User: The target is a DUF4359 domain-containing protein from Spirulinaceae.

Target sequence: MSAPPVASESALGLTALLGGSLLSLGTSAIAPTAAHAYIARSEISLTRQGTETYTAMLRRAEAIARAAAQRSFDSDVLVSSVSITVVGQNSGAIAPVFRLDVNRNNWRRQPDPQQWSTYFPISKLLLGFE

Starting nanobody, numbered sequentially along the chain: QVQLQESGGGLVQAGGSLRLSCAASGRTFSTAAMGWFRQAPGKEREFVAAINFVGDTTKYVDSVKGRFTISRDNSKNTVYLEMNSLKPEDTAVYYCGAGKYWGPNYRDPSAYDYWGQGTQVTVSS

Folding the sequences together gives this model.
Amino acid sequence: MSAPPVASESALGLTALLGGSLLSLGTSAIAPTAAHAYIARSEISLTRQGTETYTAMLRRAEAIARAAAQRSFDSDVLVSSVSITVVGQNSGAIAPVFRLDVNRNNWRRQPDPQQWSTYFPISKLLLGFE
Amino acid sequence: QVQLQESGGGLVQAGGSLRLSCAASGRTFSTAAMGWFRQAPGKEREFVAAINFVGDTTKYVDSVKGRFTISRDNSKNTVYLEMNSLKPEDTAVYYCGAGKYWGPNYRDPSAYDYWGQGTQVTVSS
Repeated sequence: MSAPPVASESALGLTALLGGSLLSLGTSAIAPTAAHAYIARSEISLTRQGTETYTAMLRRAEAIARAAAQRSFDSDVLVSSVSITVVGQNSGAIAPVFRLDVNRNNWRRQPDPQQWSTYFPISKLLLGFE
Repeated sequence: QVQLQESGGGLVQAGGSLRLSCAASGRTFSTAAMGWFRQAPGKEREFVAAINFVGDTTKYVDSVKGRFTISRDNSKNTVYLEMNSLKPEDTAVYYCGAGKYWGPNYRDPSAYDYWGQGTQVTVSS
């Protein structure tokens, strides 16, 4: 937050409430909202393929999350961080397997989901893997 | 709920080797992230090594890299710390910890929900 947002003058109601001149009553006042950096949050679902092991599914999920993180940062300069939850599915069971949380600077230095993800190992059991 | 018990500590001369074991009880060992920490008298508990729940990712404090190896055997519900080229500064009580998650905070004792009682390692000059 190194620079304040640039506000064009003229909030519709506020200028009028501050006793603005009669001249300002006859004009529409538009105050642009300041652009803000934000966290892009998303969820990705992934179904077990065939008889892949849990580790194999995790590696596949990480590749998908890596691509999604890169797309999010590339598509909008205002994205300061991403938070991507990967949800696994197997035979009707559903459970989160990891969440990737990373800011833009850290991702630029090391675009590796394993570095920035929190894994939920109980999901191996909940999803019915050995 | 996991109960942990360390073993394998003892007195060894500098340059020697020890293998620590941490036996776990409980149905969730195969889903636990495991860590080794150590505490010398008058010091805070310090990170030594960690291994993720599938066993394919290991982490070490710089002072032990190349000398210590963490491993796990989920069929025996056991995590190991093989310590080679031991130095007097390795003298400490060694603790194993088990955590419900694996993430970037693996060096932090707060990442681990269960702890063993510790095993003493003493390295003589």

Nothing here is measured in a lab: every structure and every effect is a computed prediction.

Is binding to the target preserved, improved, or reduced following T31G?

Model: Predicted binding is reduced. The binder's T31, in CDR1, rests against P121, I122 and L125 on a target helix. Glycine has no side chain to cover this hydrophobic patch and only grazes P121, which probably explains the loss.

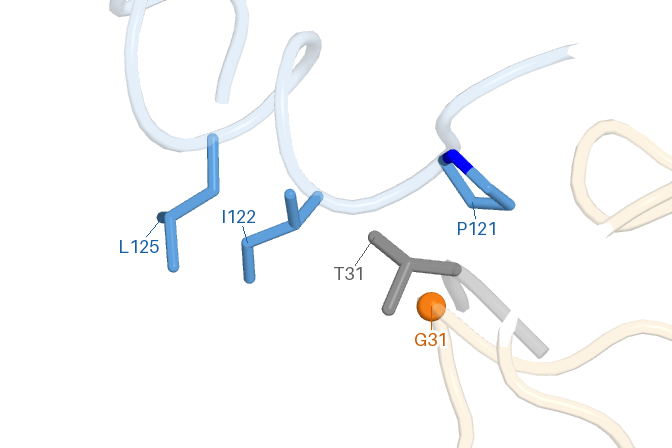
T31G beside target P121, I122 and L125, with the old side chain in gray, the new in orange and target residues in blue. The close-ups each come from a single predicted structure, whose polar contacts are dashed; only those that persist from model to model count as bonds in the text.

User: Does W102F disrupt the binder's association with the target?

Model: Yes, predicted association is severely disrupted. W102, in CDR3, lies against target Y119, and their backbones share a hydrogen bond. The mutant cannot be placed reliably on the target. Phenylalanine has the same backbone groups, so the larger indole ring may be what steadies this pairing.

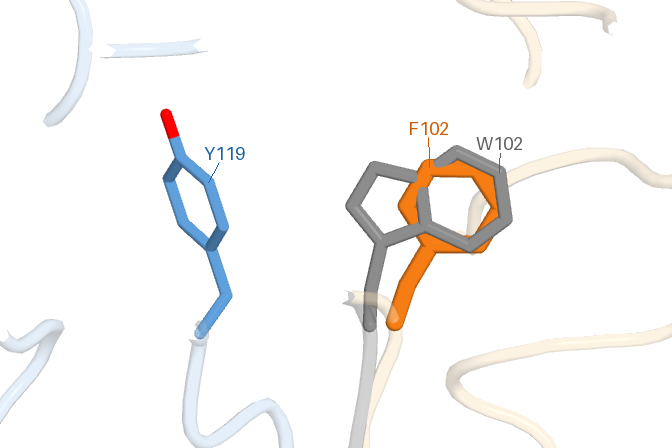
W102F overlaid on the parent's pose, near target Y119.

User: Can you tell me whether F53D damages the interface?

Model: Yes, binding is expected to suffer badly. F53, in CDR2, sits against target Y54 and P121, whereas the aspartate mutant has no dependable bound arrangement. A short, charged side chain is probably costly to bury against those rings.

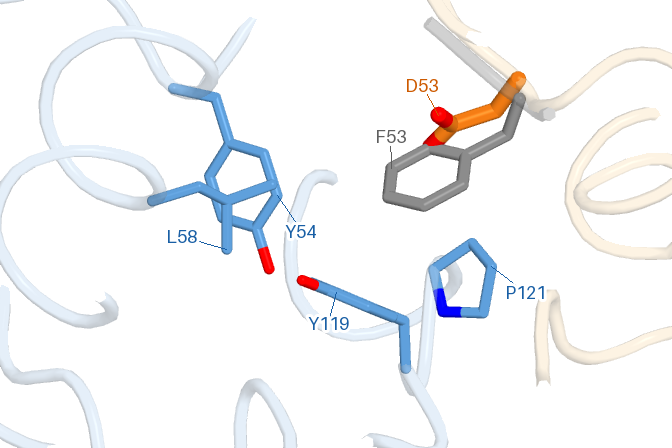
F53D overlaid on the parent's pose, with target Y54, L58, Y119 and P121.

User: Does the F53L mutant hold on to the target more tightly?

Model: Seemingly not; its predicted grip loosens greatly. Leucine keeps the position hydrophobic, yet no convincing complex emerges. That suggests the surface around target Y54 and P121 also calls for the size or flat face of an aromatic ring.

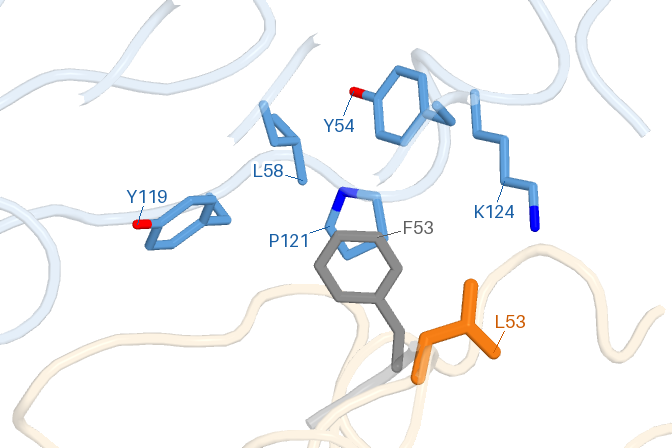
F53L overlaid on the parent's pose, with target Y54, L58, Y119, P121 and K124.

User: How does F53M with W102L stack up against the parent sequence?

Model: Far behind it in predicted binding. The aromatic groups that meet target Y54, P121 and Y119 give way to aliphatic ones, and the binder's placement becomes uncertain. The two effects cannot be separated, though both positions have already proved sensitive alone.

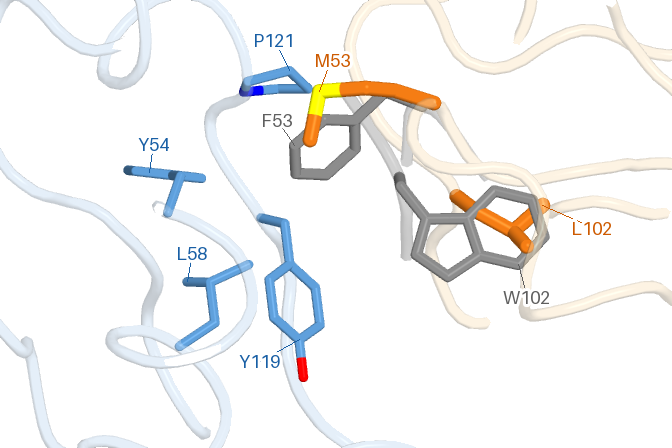
F53M and W102L overlaid on the parent's pose, with target Y54, L58, Y119 and P121.

User: Rank Y101S against the parent sequence: which binds more strongly?

Model: Neither; the predictions look equivalent. Y101, in CDR3, leans on target F120, while serine only brushes target T118 through P121. The tyrosine ring therefore seems dispensable, but with nothing gained, the parent sequence stays as it is.

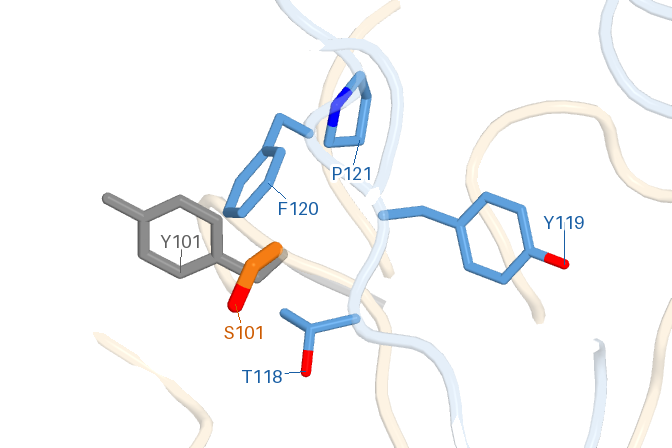
Y101S beside target T118, Y119, F120 and P121.

User: Is binding preserved, improved, or reduced following F53W?

Model: Predicted binding is improved. Where phenylalanine meets target Y54 and P121, tryptophan meets L58, Y119 and P121. Its broader ring system appears to span this hydrophobic surface better, consistent with the poor showing of the nonaromatic replacements. F53W joins the parent sequence.

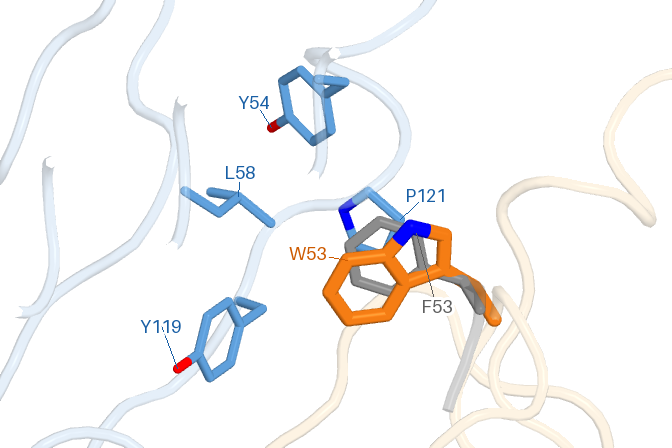
F53W among target Y54, L58, Y119 and P121.

User: Does P104W disrupt association with the target?

Model: Yes, modelled association is heavily disrupted. P104, in CDR3, nestles against target W116. Tryptophan gives that up and only skims target Q115 and S117, although the binder's W53 picks up target Y54. Proline's compact ring may both fit against W116 and hold the loop in shape.

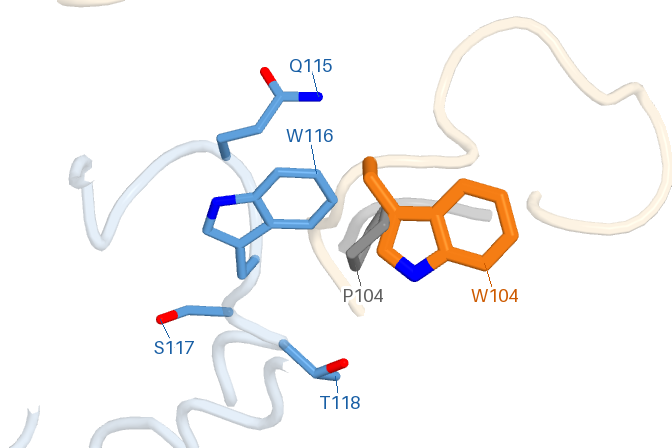
P104W beside target Q115, W116, S117 and T118.

User: Would T31S damage the interface?

Model: Yes, binding is predicted to suffer. Serine keeps contact with target P121 but loses I122 and L125. Since it retains threonine's hydroxyl and lacks only the methyl group, the likely cause is poorer nonpolar coverage of the helix.

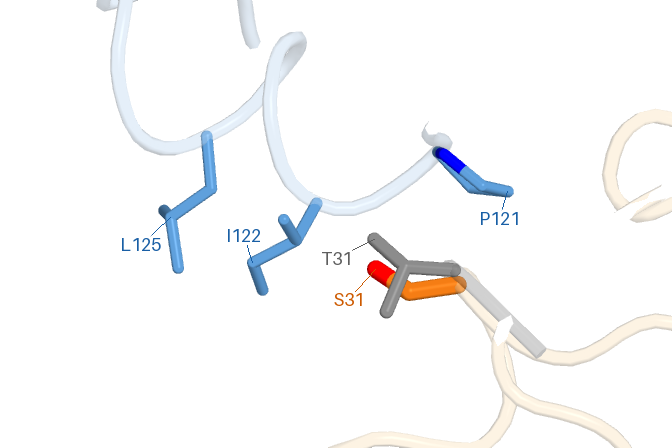
T31S beside target P121, I122 and L125.

User: Does the G103N mutant hold the target more tightly?

Model: Seemingly not; its computed grip is much looser. G103, in CDR3, lightly touches S117 and T118 on the target's strand. Asparagine presses against T118, and the binder's W53 gains target Y54, so the contacts do not explain the drop. Perhaps the loop needs a backbone shape that glycine adopts more easily.

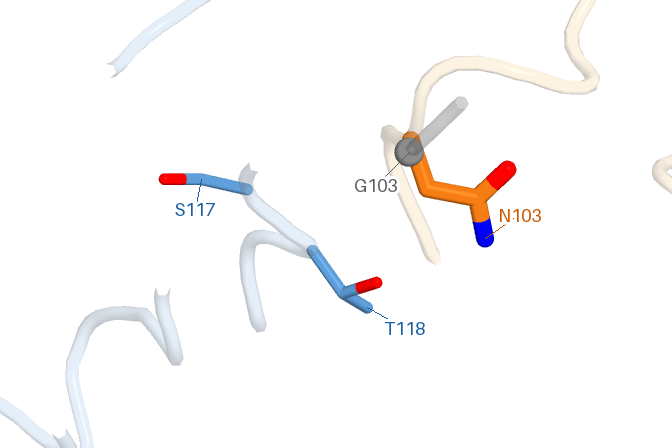
G103N beside target S117 and T118.

User: How does K100E with G103H compare with the parent sequence?

Model: Its predicted binding falls behind. Before and after, CDR3 position 100 only grazes target P121, and position 103 only grazes S117 and T118. The binder's W53 and P104 even gain target Y54 and T118, respectively. The contacts offer no clear cause; the charge reversal, the loss of glycine or both could be responsible.

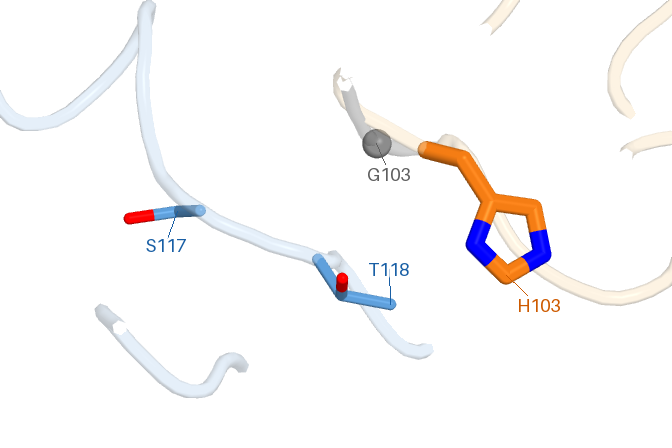
G103H beside target S117 and T118.

User: Rank A32L against the parent sequence: which binds more strongly?

Model: The mutant appears stronger in the prediction. Neither alanine nor leucine at this CDR1 position makes lasting contact with the target, but the binder's W53 and V54 both now reach target Y54. The larger side chain may act indirectly, by adjusting how CDR2 sits. A32L is carried forward alongside F53W.

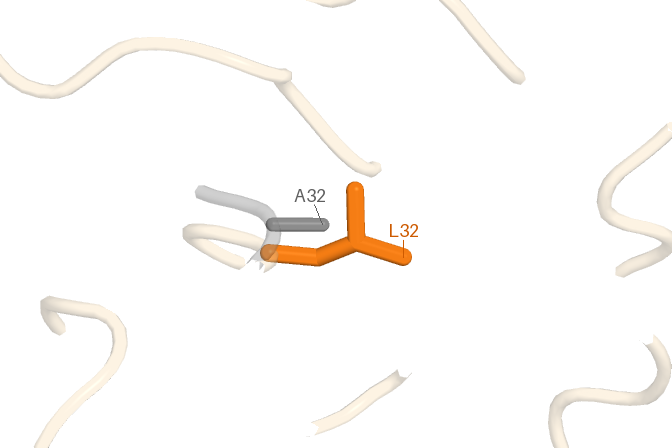
A32L, with no target residue near enough to be drawn.

User: Is binding preserved, improved, or reduced following W53N with K100R?

Model: Predicted binding is sharply reduced. W53 covers target Y54, L58, Y119 and P121, whereas asparagine keeps only P121, and the binder's V54 also loses target Y54. Arginine, like lysine, hardly reaches target P121. Losing the large ring is the likelier cause, though the edits are not tested separately.

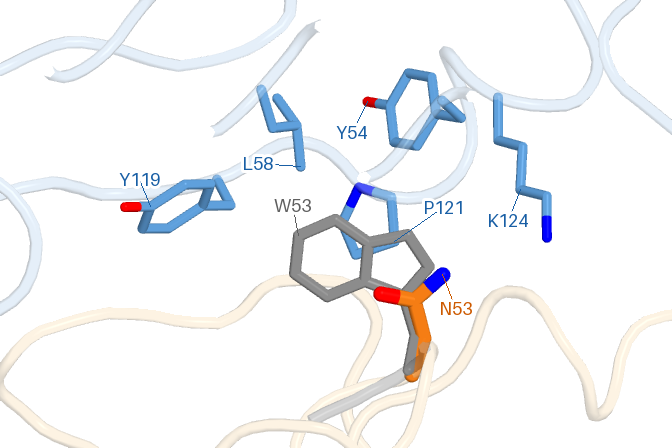
W53N among target Y54, L58, Y119, P121 and K124.

User: Does T31D with Y101L disrupt association?

Model: No, predicted association is essentially unaffected. Aspartate holds target P121 and I122 but lets go of L125, while leucine keeps target F120 and adds T118. A loss and a gain may cancel, or both edits may be neutral. The parent sequence is unchanged.

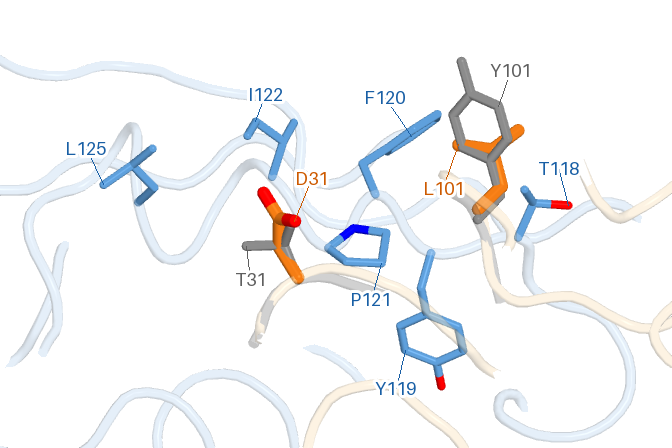
T31D and Y101L beside target T118 through I122 and L125.

User: With A32L in the parent sequence, can you tell me whether G103N damages the interface?

Model: Yes, binding is expected to suffer, though by less than before. Asparagine again replaces glycine's light touch on target S117 and T118 with firmer contact on T118. That the extra contact still brings no benefit fits the idea that the loop prefers glycine's flexibility or small size.

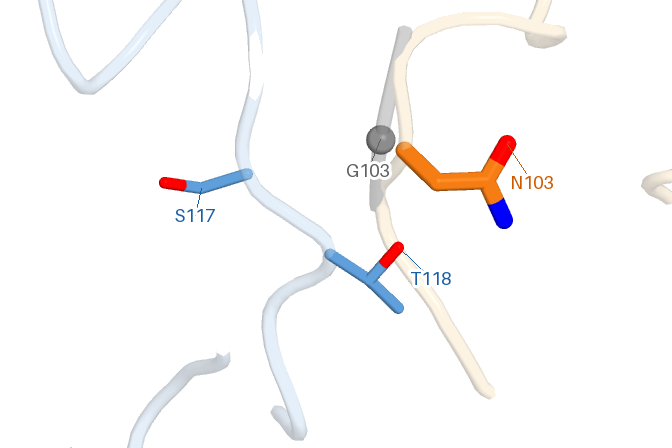
G103N next to target S117 and T118.

User: Does the mutant with W53V and Y101V hold on more tightly?

Model: Seemingly not; its modelled grip weakens drastically. V53 retains only target P121, V101 merely skims target T118 through P121, and the binder's T31 loses target P121 and L125. Since serine is tolerated at 101, shrinking position 53 is the more plausible cause, but this pair cannot establish that.

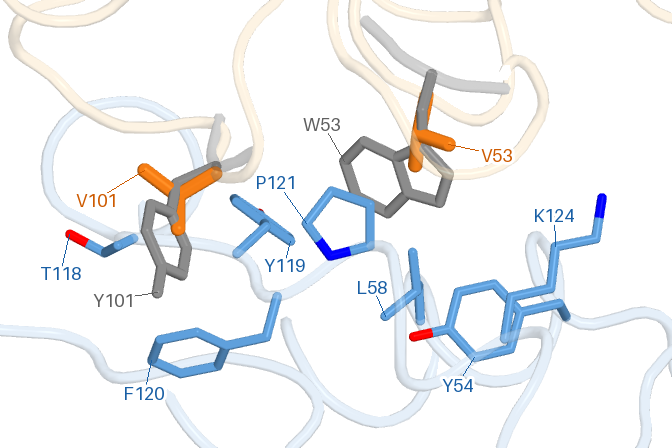
W53V and Y101V with target Y54, L58, T118 through P121 and K124.

User: How does T31Y with Y101L stack up against the parent sequence?

Model: Ahead of it in predicted binding. Y31 covers target P121, I122 and L125, as threonine does, and L101 adds target T118 to F120, although the binder's W53 and V54 lose target Y54. The mutant with T31D and Y101L only draws level, so tyrosine outperforms aspartate here, plausibly because its ring suits the hydrophobic helix face. Whether Y101L itself helps is unresolved. Both edits enter the parent sequence.

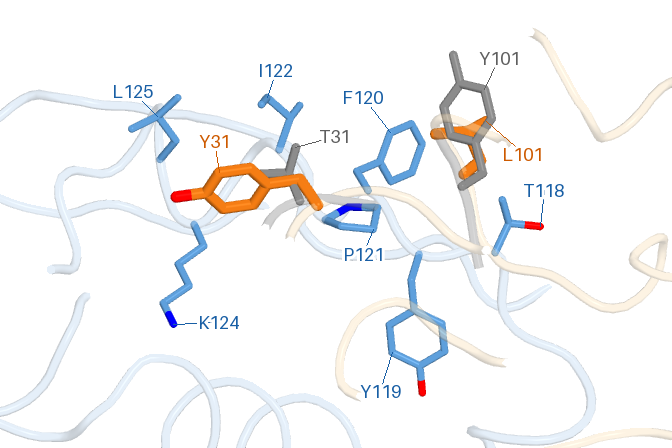
T31Y and Y101L with target T118 through I122, K124 and L125.

User: Rank P104Q against the parent sequence: which binds more strongly?

Model: The parent sequence is predicted to bind more strongly. Proline lies against target W116 and S117. Glutamine keeps the W116 contact and forms hydrogen bonds to the backbone of target D101 and W116, but loses S117. Those bonds apparently do not make up for proline's fit or rigidity.

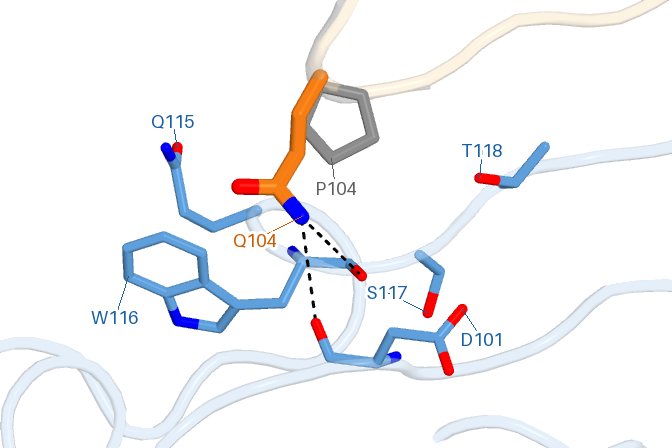
P104Q with target D101 and Q115 through T118.

User: Which design comes out best overall, and what does this target want from a binder?

Model: The best design carries T31Y, A32L, F53W and Y101L. Its predicted binding is far better than that of the starting nanobody, and its interface is modelled with confidence.

Final sequence: QVQLQESGGGLVQAGGSLRLSCAASGRTFSYLAMGWFRQAPGKEREFVAAINWVGDTTKYVDSVKGRFTISRDNSKNTVYLEMNSLKPEDTAVYYCGAGKLWGPNYRDPSAYDYWGQGTQVTVSS

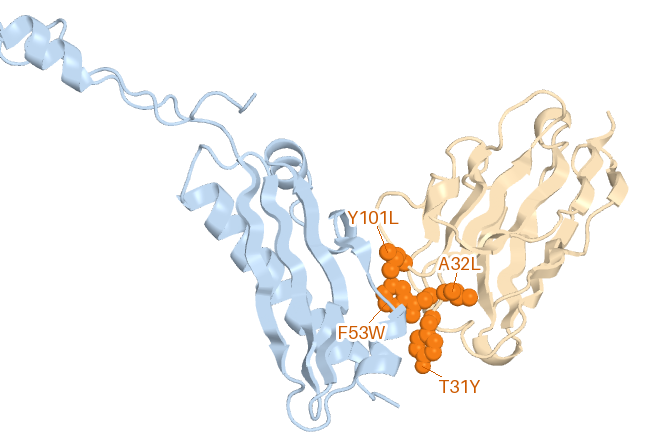
The final complex, with the target in pale blue, the binder in pale orange and side chains that differ from the start as orange spheres.

The predictions favor a binder that covers the nonpolar surface along the target's S117 to F120 strand and the helical residues on either side. Two binder tryptophans appear central: W53 against target Y119 and P121, and W102 against Y119, with which it also shares a backbone hydrogen bond.

Binder position 31 does best with a side chain that covers target P121, I122 and L125, with tyrosine leading when paired with L101. Position 101 is more forgiving, and leucine there meets target T118 and F120. Leucine is also favored at 32, apparently as indirect support, while G103 and P104 seem to shape CDR3 so that the proline rests on target W116 and S117.

The predictions argue against smaller or nonaromatic residues at 53 and 102, glycine or serine at 31, and replacing G103 or P104, even when the replacement offers extra contact or new hydrogen bonds.